# Design notebook: a nanobody against the cell shape protein CcmA

The target was CcmA, a cell shape determination protein from Alphaproteobacteria; the chain used here may be one domain of it. Every structure and every binding outcome below was computed from modelled complexes, and none was measured.

Target sequence: MSVIKKSAGGISSIAHETKITVEKGSIFKAECTLDIHGIIKGNIKGTDVKIGPKGRIDGNLNCDTLEIYGEFTGNGEVRELKVCKGGRVKGSLAYNTIVVEVGATISGPMKPIEKDPVLLIENK

The site combined two surfaces. One was strand-rich, with Asn43, Ile44, Lys45, Asn60, Leu61, Asn62, Asn75 and Glu77. The other was the chain's late segment, from Pro109 to Glu122, which mixes charged residues with greasy ones such as Leu119 and Leu120.

The binder was a nanobody, numbered sequentially along its chain rather than by an antibody scheme.

Starting binder sequence: QVQLVESGGGLVQAGGSLRLSCAASGSTFGIFRMGWYRQAPGKQRELVATIFGSGRTNYADSVKGRFTISRDNAKNTVYLQMNSLKPEDTAVYYCRHLQFTGGEYISYWGQGTQVTVSS

Predicted structure:
Amino acid sequence: MSVIKKSAGGISSIAHETKITVEKGSIFKAECTLDIHGIIKGNIKGTDVKIGPKGRIDGNLNCDTLEIYGEFTGNGEVRELKVCKGGRVKGSLAYNTIVVEVGATISGPMKPIEKDPVLLIENK
Amino acid sequence: QVQLVESGGGLVQAGGSLRLSCAASGSTFGIFRMGWYRQAPGKQRELVATIFGSGRTNYADSVKGRFTISRDNAKNTVYLQMNSLKPEDTAVYYCRHLQFTGGEYISYWGQGTQVTVSS
């Protein structure tokens, strides 16, 4: 079952033969639904993102919905997360909602999004 | 390593407006969230506004409809537009960058900028 809905501007698909490396300090930004069957390394900002079975993201990610059939490595803050059968999370993700299917593998820390994480403030 | 520098504070009359700026350095600026906090003398620092990497925003009830958080990724700058200012808005305003890495939230804070609203 998919949680991804079409974004404005349709769907952009990254073929499995494609590897995109985003320069440090730059962001790969997609305002469309991003359907990844290849490899993207670097910082990514999207709306609806699907990592296909052979797809991989390696880096920092922010998006509204993330559906993982392939592999995620790195750090991300996403609102709705689904780790599908065969999906592999080898990094850390903060989420508002999460669905994990049987057969998914999660080997990194997972944490609900905190509205206002602990403040270490000394009044001096 | 993230550095944050606030500017735009000052003295303003009640009902007036100010625009705060927070210039940020770091490769995760547009990915992870930014926020504005404030601390009045003798009080705890409190959240004013948050802008997430997605662009979604949240506001403290006390500032809704009067304050607007926004950002300019090209300038790595976050803004707080403060309208209809009240004396109770007087505080030092701090910019916060909140990264999520290795399963933990890590905070970076600016030095603060003073806002004083006279009646």

In the starting model, Ile31 and Phe32 of CDR1 lay on the strands, Arg33 paired with target Glu77, and CDR3 ran between the strands and the late segment. Each design below changed the best design so far.

## 1. Serine in place of Arg56

Arg56 sits in CDR2. In the starting model its positive charge lay near target Arg79, also positive, and it made no favorable contact. The mutation put a small, neutral serine there.

Predicted binding was essentially unchanged, so the starting design was kept. Ser56 made no lasting contact with the target. Removing the like charge probably gained little because nothing replaced it.

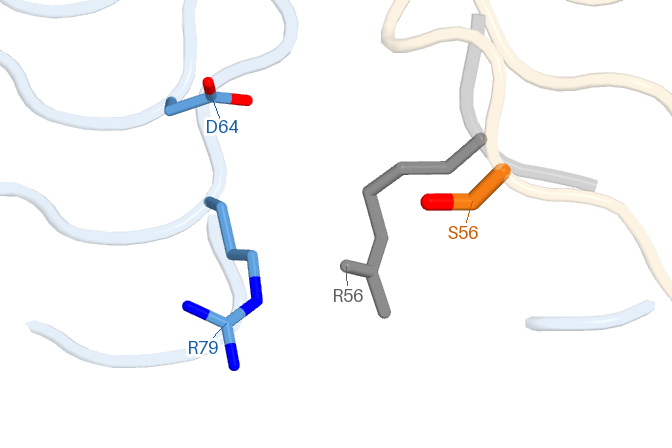
Close-up of serine (orange) in place of Arg56 (gray), with target residues Asp64 and Arg79 in blue. Here and below, any dashes link polar atoms that lie close in one sampled model; a bond that most other predictions lack is treated as absent in the text.

## 2. Glutamate in place of Gly55 and Arg56, threonine in place of Leu98

Gly55, beside Arg56 in CDR2, had no steady partner. Arg56 still faced Arg79, and Leu98 in CDR3 rested against target Pro117. This design changed all three.

The trio was predicted to boost binding, and it became the best design so far. Glu55 formed a salt bridge with target Lys45, while Glu56 only grazed Lys115 and Thr98 only grazed Pro117. Negative charge near target lysines is a plausible reason, but the three mutations were not separated.

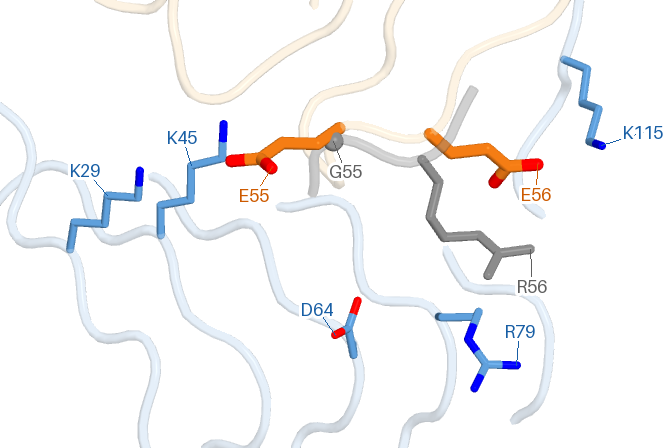
Close-up of glutamate in place of Gly55 and Arg56, with target residues Lys29, Lys45, Asp64, Arg79 and Lys115.

## 3. Histidine in place of Ile31, aspartate in place of Phe52, valine in place of Arg96

Ile31 in CDR1 nestled among target Ile27, Asn43, Ile44, Asn60 and Leu61, and its backbone hydrogen-bonded to Asn62. Phe52 in CDR2 lightly met Lys115. Arg96 in CDR3 held a salt bridge with target Asp116.

Together these were expected to reduce affinity greatly, and the design was dropped. His31 kept only Ile27, Asp52 found no partner, and Val96 moved against Val118. Polar histidine probably suits a greasy pocket less well than isoleucine, though the blame cannot be divided among the three from this design.

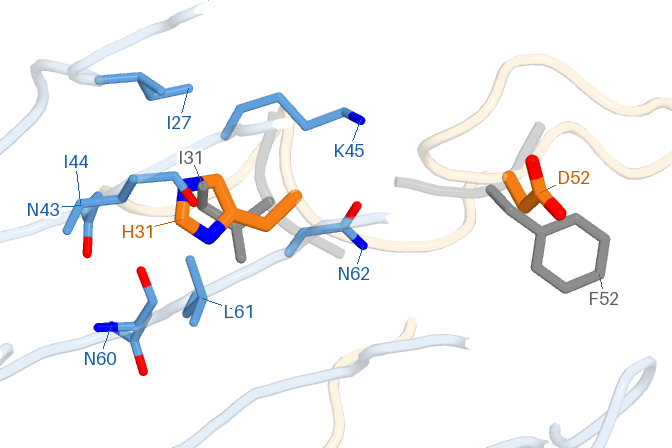
Close-up of histidine in place of Ile31 and aspartate in place of Phe52, with target residues Ile27, Asn43, Ile44, Lys45, Asn60, Leu61 and Asn62.

## 4. Valine in place of Tyr105

Tyr105 in CDR3 was a hub. It hydrogen-bonded to target Glu77, lay against Lys111, Glu114 and Pro117, and its side chain also bonded to the backbone of Glu114.

Predicted binding was much weaker with valine, so the design from step 2 remained the best. Val105 made only slight contact with Glu114. Valine has neither the aromatic ring nor the hydroxyl, which probably explains the loss.

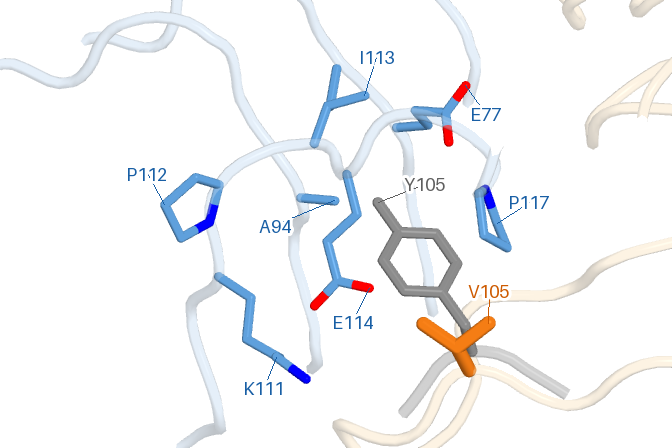
Close-up of valine in place of Tyr105, with target residues Glu77, Ala94, Lys111, Pro112, Ile113, Glu114 and Pro117.

## 5. Glutamine in place of Glu55

Glu55, introduced in step 2, was paired with target Lys45. Glutamine is nearly the same size and still polar, but carries no charge, which makes this a fairly clean test of that charge.

The mutation was predicted to diminish binding severely, and Glu55 stayed. Gln55 held nothing on the target, and the whole binder settled differently, with Glu56 now pairing with Arg79. Loss of the attraction to Lys45 is the likeliest cause, though the movement blurs the comparison.

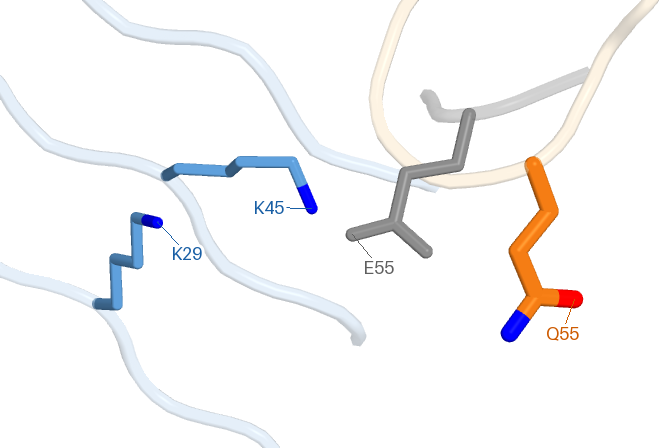
Close-up of glutamine in place of Glu55, with target residues Lys29 and Lys45.

## 6. Alanine in place of Ile31

Ile31 still filled its pocket among Ile27, Asn43, Ile44, Asn60 and Leu61, with its backbone bonded to Asn62. Alanine keeps a nonpolar side chain but removes most of its bulk.

This was expected to hurt badly, and the best design so far did not change. Ala31 only brushed Ile27, Asn60 and Asn62. The shorter side chain probably left the pocket underfilled.

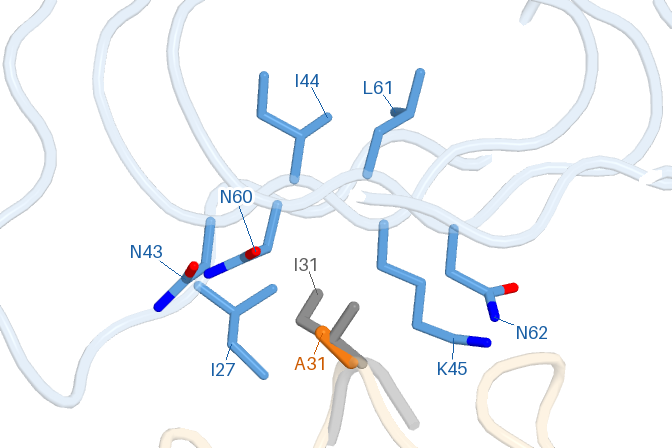
Close-up of alanine in place of Ile31, with target residues Ile27, Asn43, Ile44, Lys45, Asn60, Leu61 and Asn62.

## 7. Leucine in place of Gly53

Gly53 in CDR2 has no side chain, and its backbone hydrogen-bonded to target Lys45. Leucine brought a large greasy group to that spot.

Predicted affinity fell steeply, and glycine was retained. Leu53 lay against Asn62, but the backbone bond to Lys45 disappeared, as did the Glu55 salt bridge. The added bulk probably disturbed a close approach.

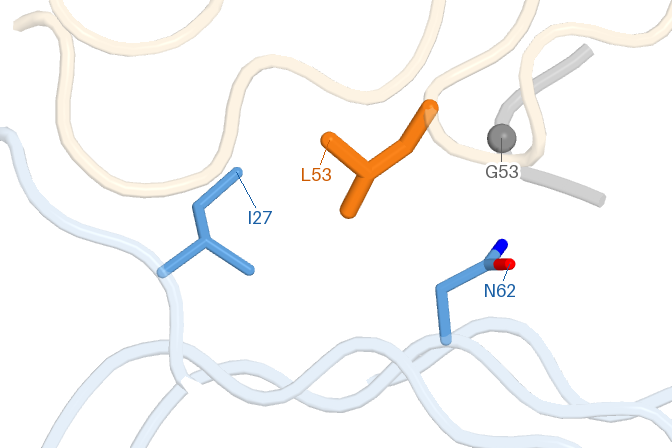
Close-up of leucine in place of Gly53, with target residues Ile27 and Asn62.

## 8. Isoleucine in place of Thr28, glycine in place of Glu55, leucine in place of Thr98

Thr28 in CDR1 lightly met target Asn60, Glu55 held Lys45, and Thr98 lightly met Pro117. The last two mutations restored the starting residues.

Predicted binding was weaker, and the design was set aside. Ile28 reached Asn43 and Leu98 regained Pro117, but Gly55 had no partner. The lost charge pair may have outweighed the new greasy contacts, though the mutations were made together.

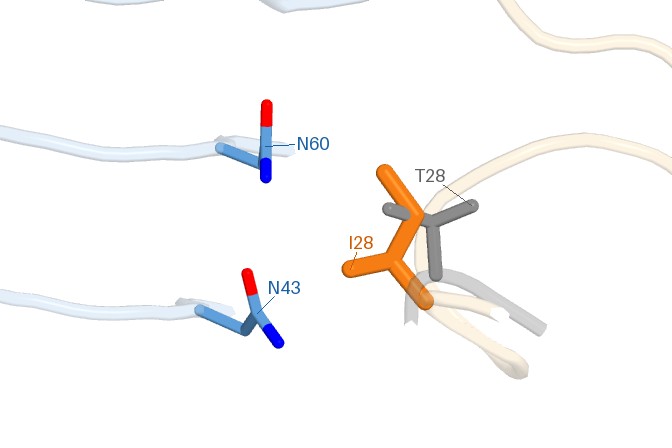
Close-up of isoleucine in place of Thr28, with target residues Asn43 and Asn60.

## 9. Valine in place of Arg96

Arg96 in CDR3 formed a salt bridge with target Asp116. Valine, seen earlier only in company, was now tried alone.

It was expected to enhance affinity, and this became the best design so far. Val96 itself had no lasting contact, and the Glu55–Lys45 pair also vanished from the model. Tyr37 moved onto Leu119 and Leu47 onto Asp116. The contacts do not settle the reason; a smaller, uncharged residue may have let the neighbors fit better.

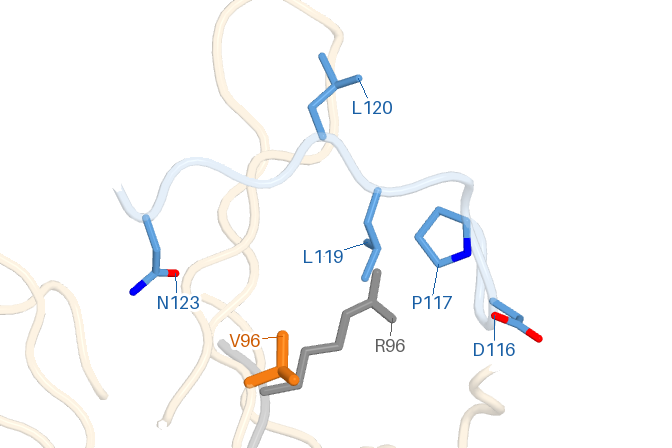
Close-up of valine in place of Arg96, with target residues Asp116, Pro117, Leu119, Leu120 and Asn123.

## 10. Methionine in place of Arg33

Arg33 in CDR1 bridged two parts of the site, with a salt bridge to target Glu77 and a side-chain hydrogen bond to the backbone of Glu114. Methionine is long but uncharged.

The mutation was predicted to weaken binding drastically, and Arg33 was kept. The binder took up a different placement, where Met33 had only slight contact with Pro117 and Leu120. Methionine cannot pair with Glu77, which is the likely reason.

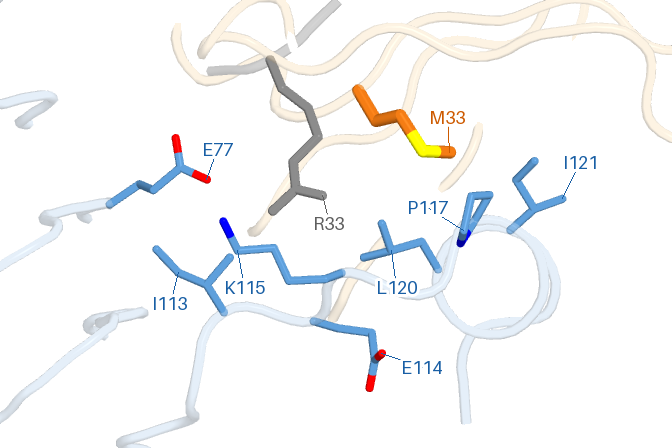
Close-up of methionine in place of Arg33, with target residues Glu77, Ile113, Glu114, Lys115, Pro117, Leu120 and Ile121.

## 11. Threonine in place of Phe52, leucine in place of Gly53, glutamate in place of Gly102

Phe52 now lay on target Lys115, and Gly53 lightly met Lys45 and Asn62. Gly102 in CDR3 made backbone hydrogen bonds to Asn75 and Ser92.

Together they were predicted to harm binding heavily, so the design from step 9 stood. Thr52 touched nothing steadily, Leu53 met Asn62, Glu102 kept only the Asn75 bond, and Ile31 left much of its pocket. Bulk at Gly53 had already looked costly alone; the other two contributions remain unresolved.

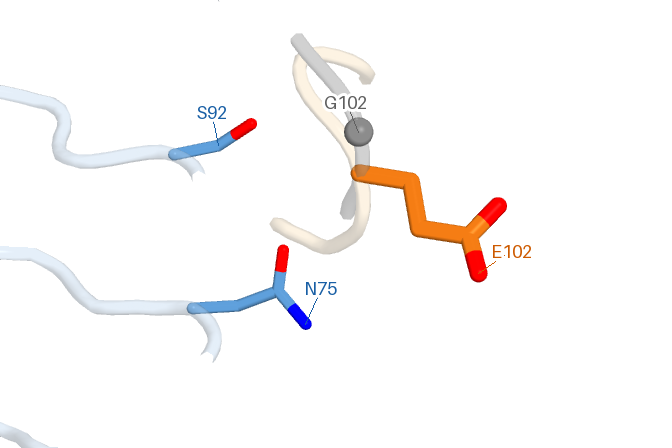
Close-up of glutamate in place of Gly102, with target residues Asn75 and Ser92.

## 12. Arginine in place of Tyr105

In the current best design, the Tyr105 side chain bonded to the backbone of Glu114 and lay on Glu114 and Pro117, while its backbone paired with that of Leu120. Arginine offered positive charge near two target glutamates.

Even so, predicted binding was far weaker, and tyrosine remained. Arg105 did form salt bridges with Glu77 and Glu114. These probably did not repay the loss of the aromatic ring.

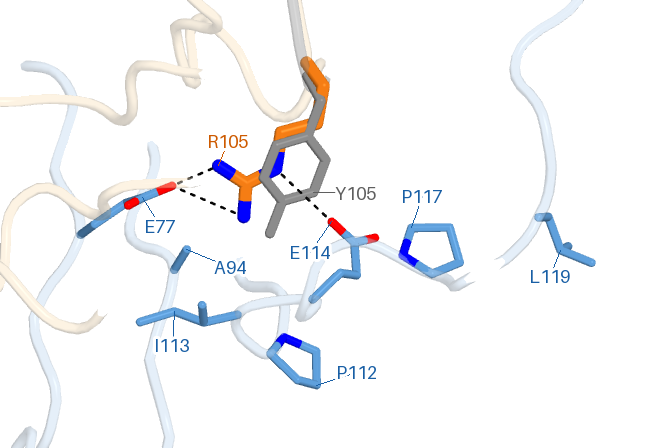
Close-up of arginine in place of Tyr105, with target residues Glu77, Ala94, Pro112, Ile113, Glu114, Pro117 and Leu119.

## 13. Valine in place of Thr101

Thr101 in CDR3 rested against target Asn75. Valine has much the same shape but lacks the hydroxyl.

No real change in affinity was expected, and threonine was kept. Val101 rested on Asn75 just as before, which suggests that shape mattered more here than the hydroxyl.

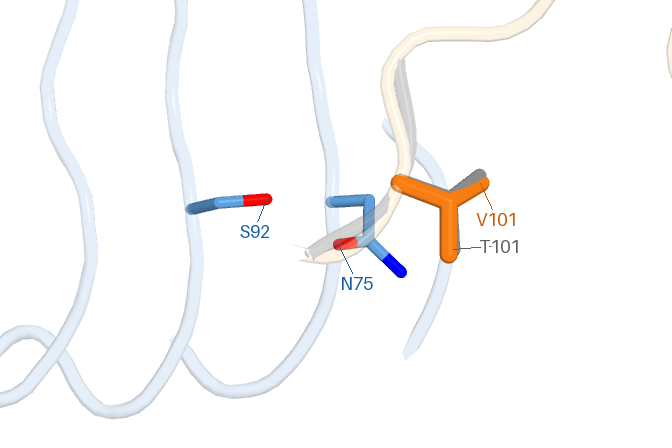
Close-up of valine in place of Thr101, with target residues Asn75 and Ser92.

## 14. Alanine in place of Gly103

Gly103 in CDR3 made backbone hydrogen bonds to target Ser92 and Lys111. Alanine adds a single methyl group.

The design was expected to bind less well, and glycine stayed. Both backbone bonds survived, and Ala103 gained contact with Pro109, so the contacts do not explain the drop. Slight crowding is one possibility.

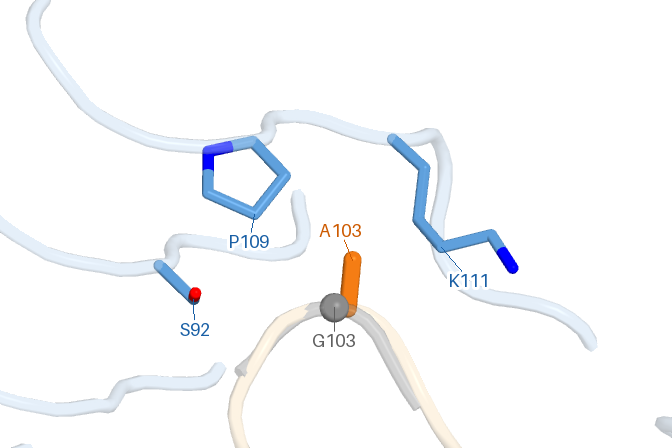
Close-up of alanine in place of Gly103, with target residues Ser92, Pro109 and Lys111.

## 15. Isoleucine in place of Thr50, tyrosine in place of Ser107, histidine in place of Tyr108

Thr50 in CDR2 lightly met target Lys115. Ser107 in CDR3 lay on Leu119, paired through its backbone with Leu120 and Glu122, and bonded through its side chain to the backbone of Leu120. Tyr108 lay on Glu122.

The combination was predicted to cut binding sharply, and it was not adopted. Ile50 reached Pro117, but Tyr107 only skimmed Pro117 and His108 touched nothing steadily. Large Tyr107 may not fit where small Ser107 did, though no single mutation can be blamed.

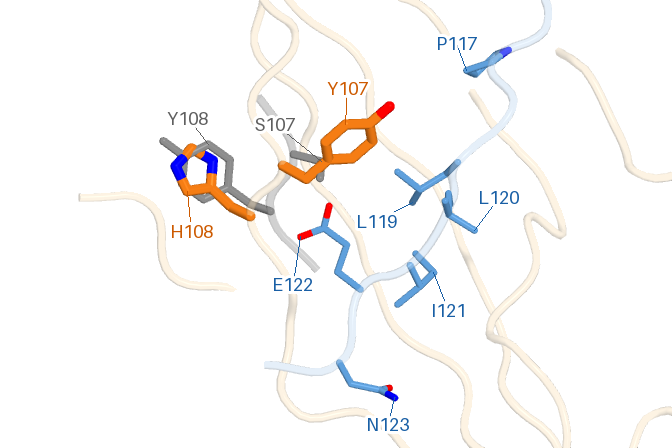
Close-up of tyrosine in place of Ser107 and histidine in place of Tyr108, with target residues Pro117, Leu119, Leu120, Ile121, Glu122 and Asn123.

## The final design

The overall best was the design from step 9, carrying Glu55, Glu56, Val96 and Thr98. Its predicted binding was far stronger than the starting design's, and its modelled interface was confident.

Final binder sequence: QVQLVESGGGLVQAGGSLRLSCAASGSTFGIFRMGWYRQAPGKQRELVATIFGSEETNYADSVKGRFTISRDNAKNTVYLQMNSLKPEDTAVYYCVHTQFTGGEYISYWGQGTQVTVSS

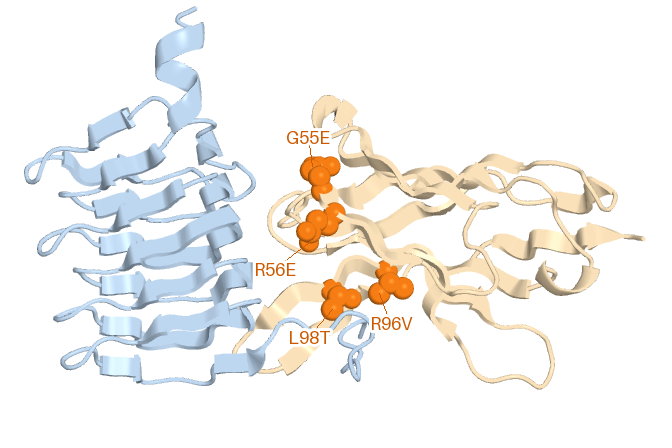
The whole final complex, with the target in pale blue, the binder in pale orange, and the side chains that differ from the start as orange spheres.

## What this target wants from a binder

The predictions favor a bulky, greasy side chain at position 31, where isoleucine fills the pocket around Ile27, Ile44 and Leu61; alanine alone was much worse. They favor arginine at 33, facing Glu77, and tyrosine at 105, where neither valine nor a charged arginine could substitute.

Glycine is favored at 53 and 103, since added side chains were costly at both. Glycine at 102 and serine at 107 also look worth keeping, but they were changed only in combinations. Position 101 tolerated either threonine or valine.

At 55, glutamate is favored over glutamine, and probably over glycine, though its link to Lys45 was absent from the final model. Valine is favored at 96, despite giving up a salt bridge. The separate value of Glu56 and Thr98 remains unknown. The main things to avoid are trimming or polarizing Ile31, removing the charge of Arg33, losing the ring of Tyr105, and assuming that a new salt bridge or greasy contact will by itself improve predicted binding.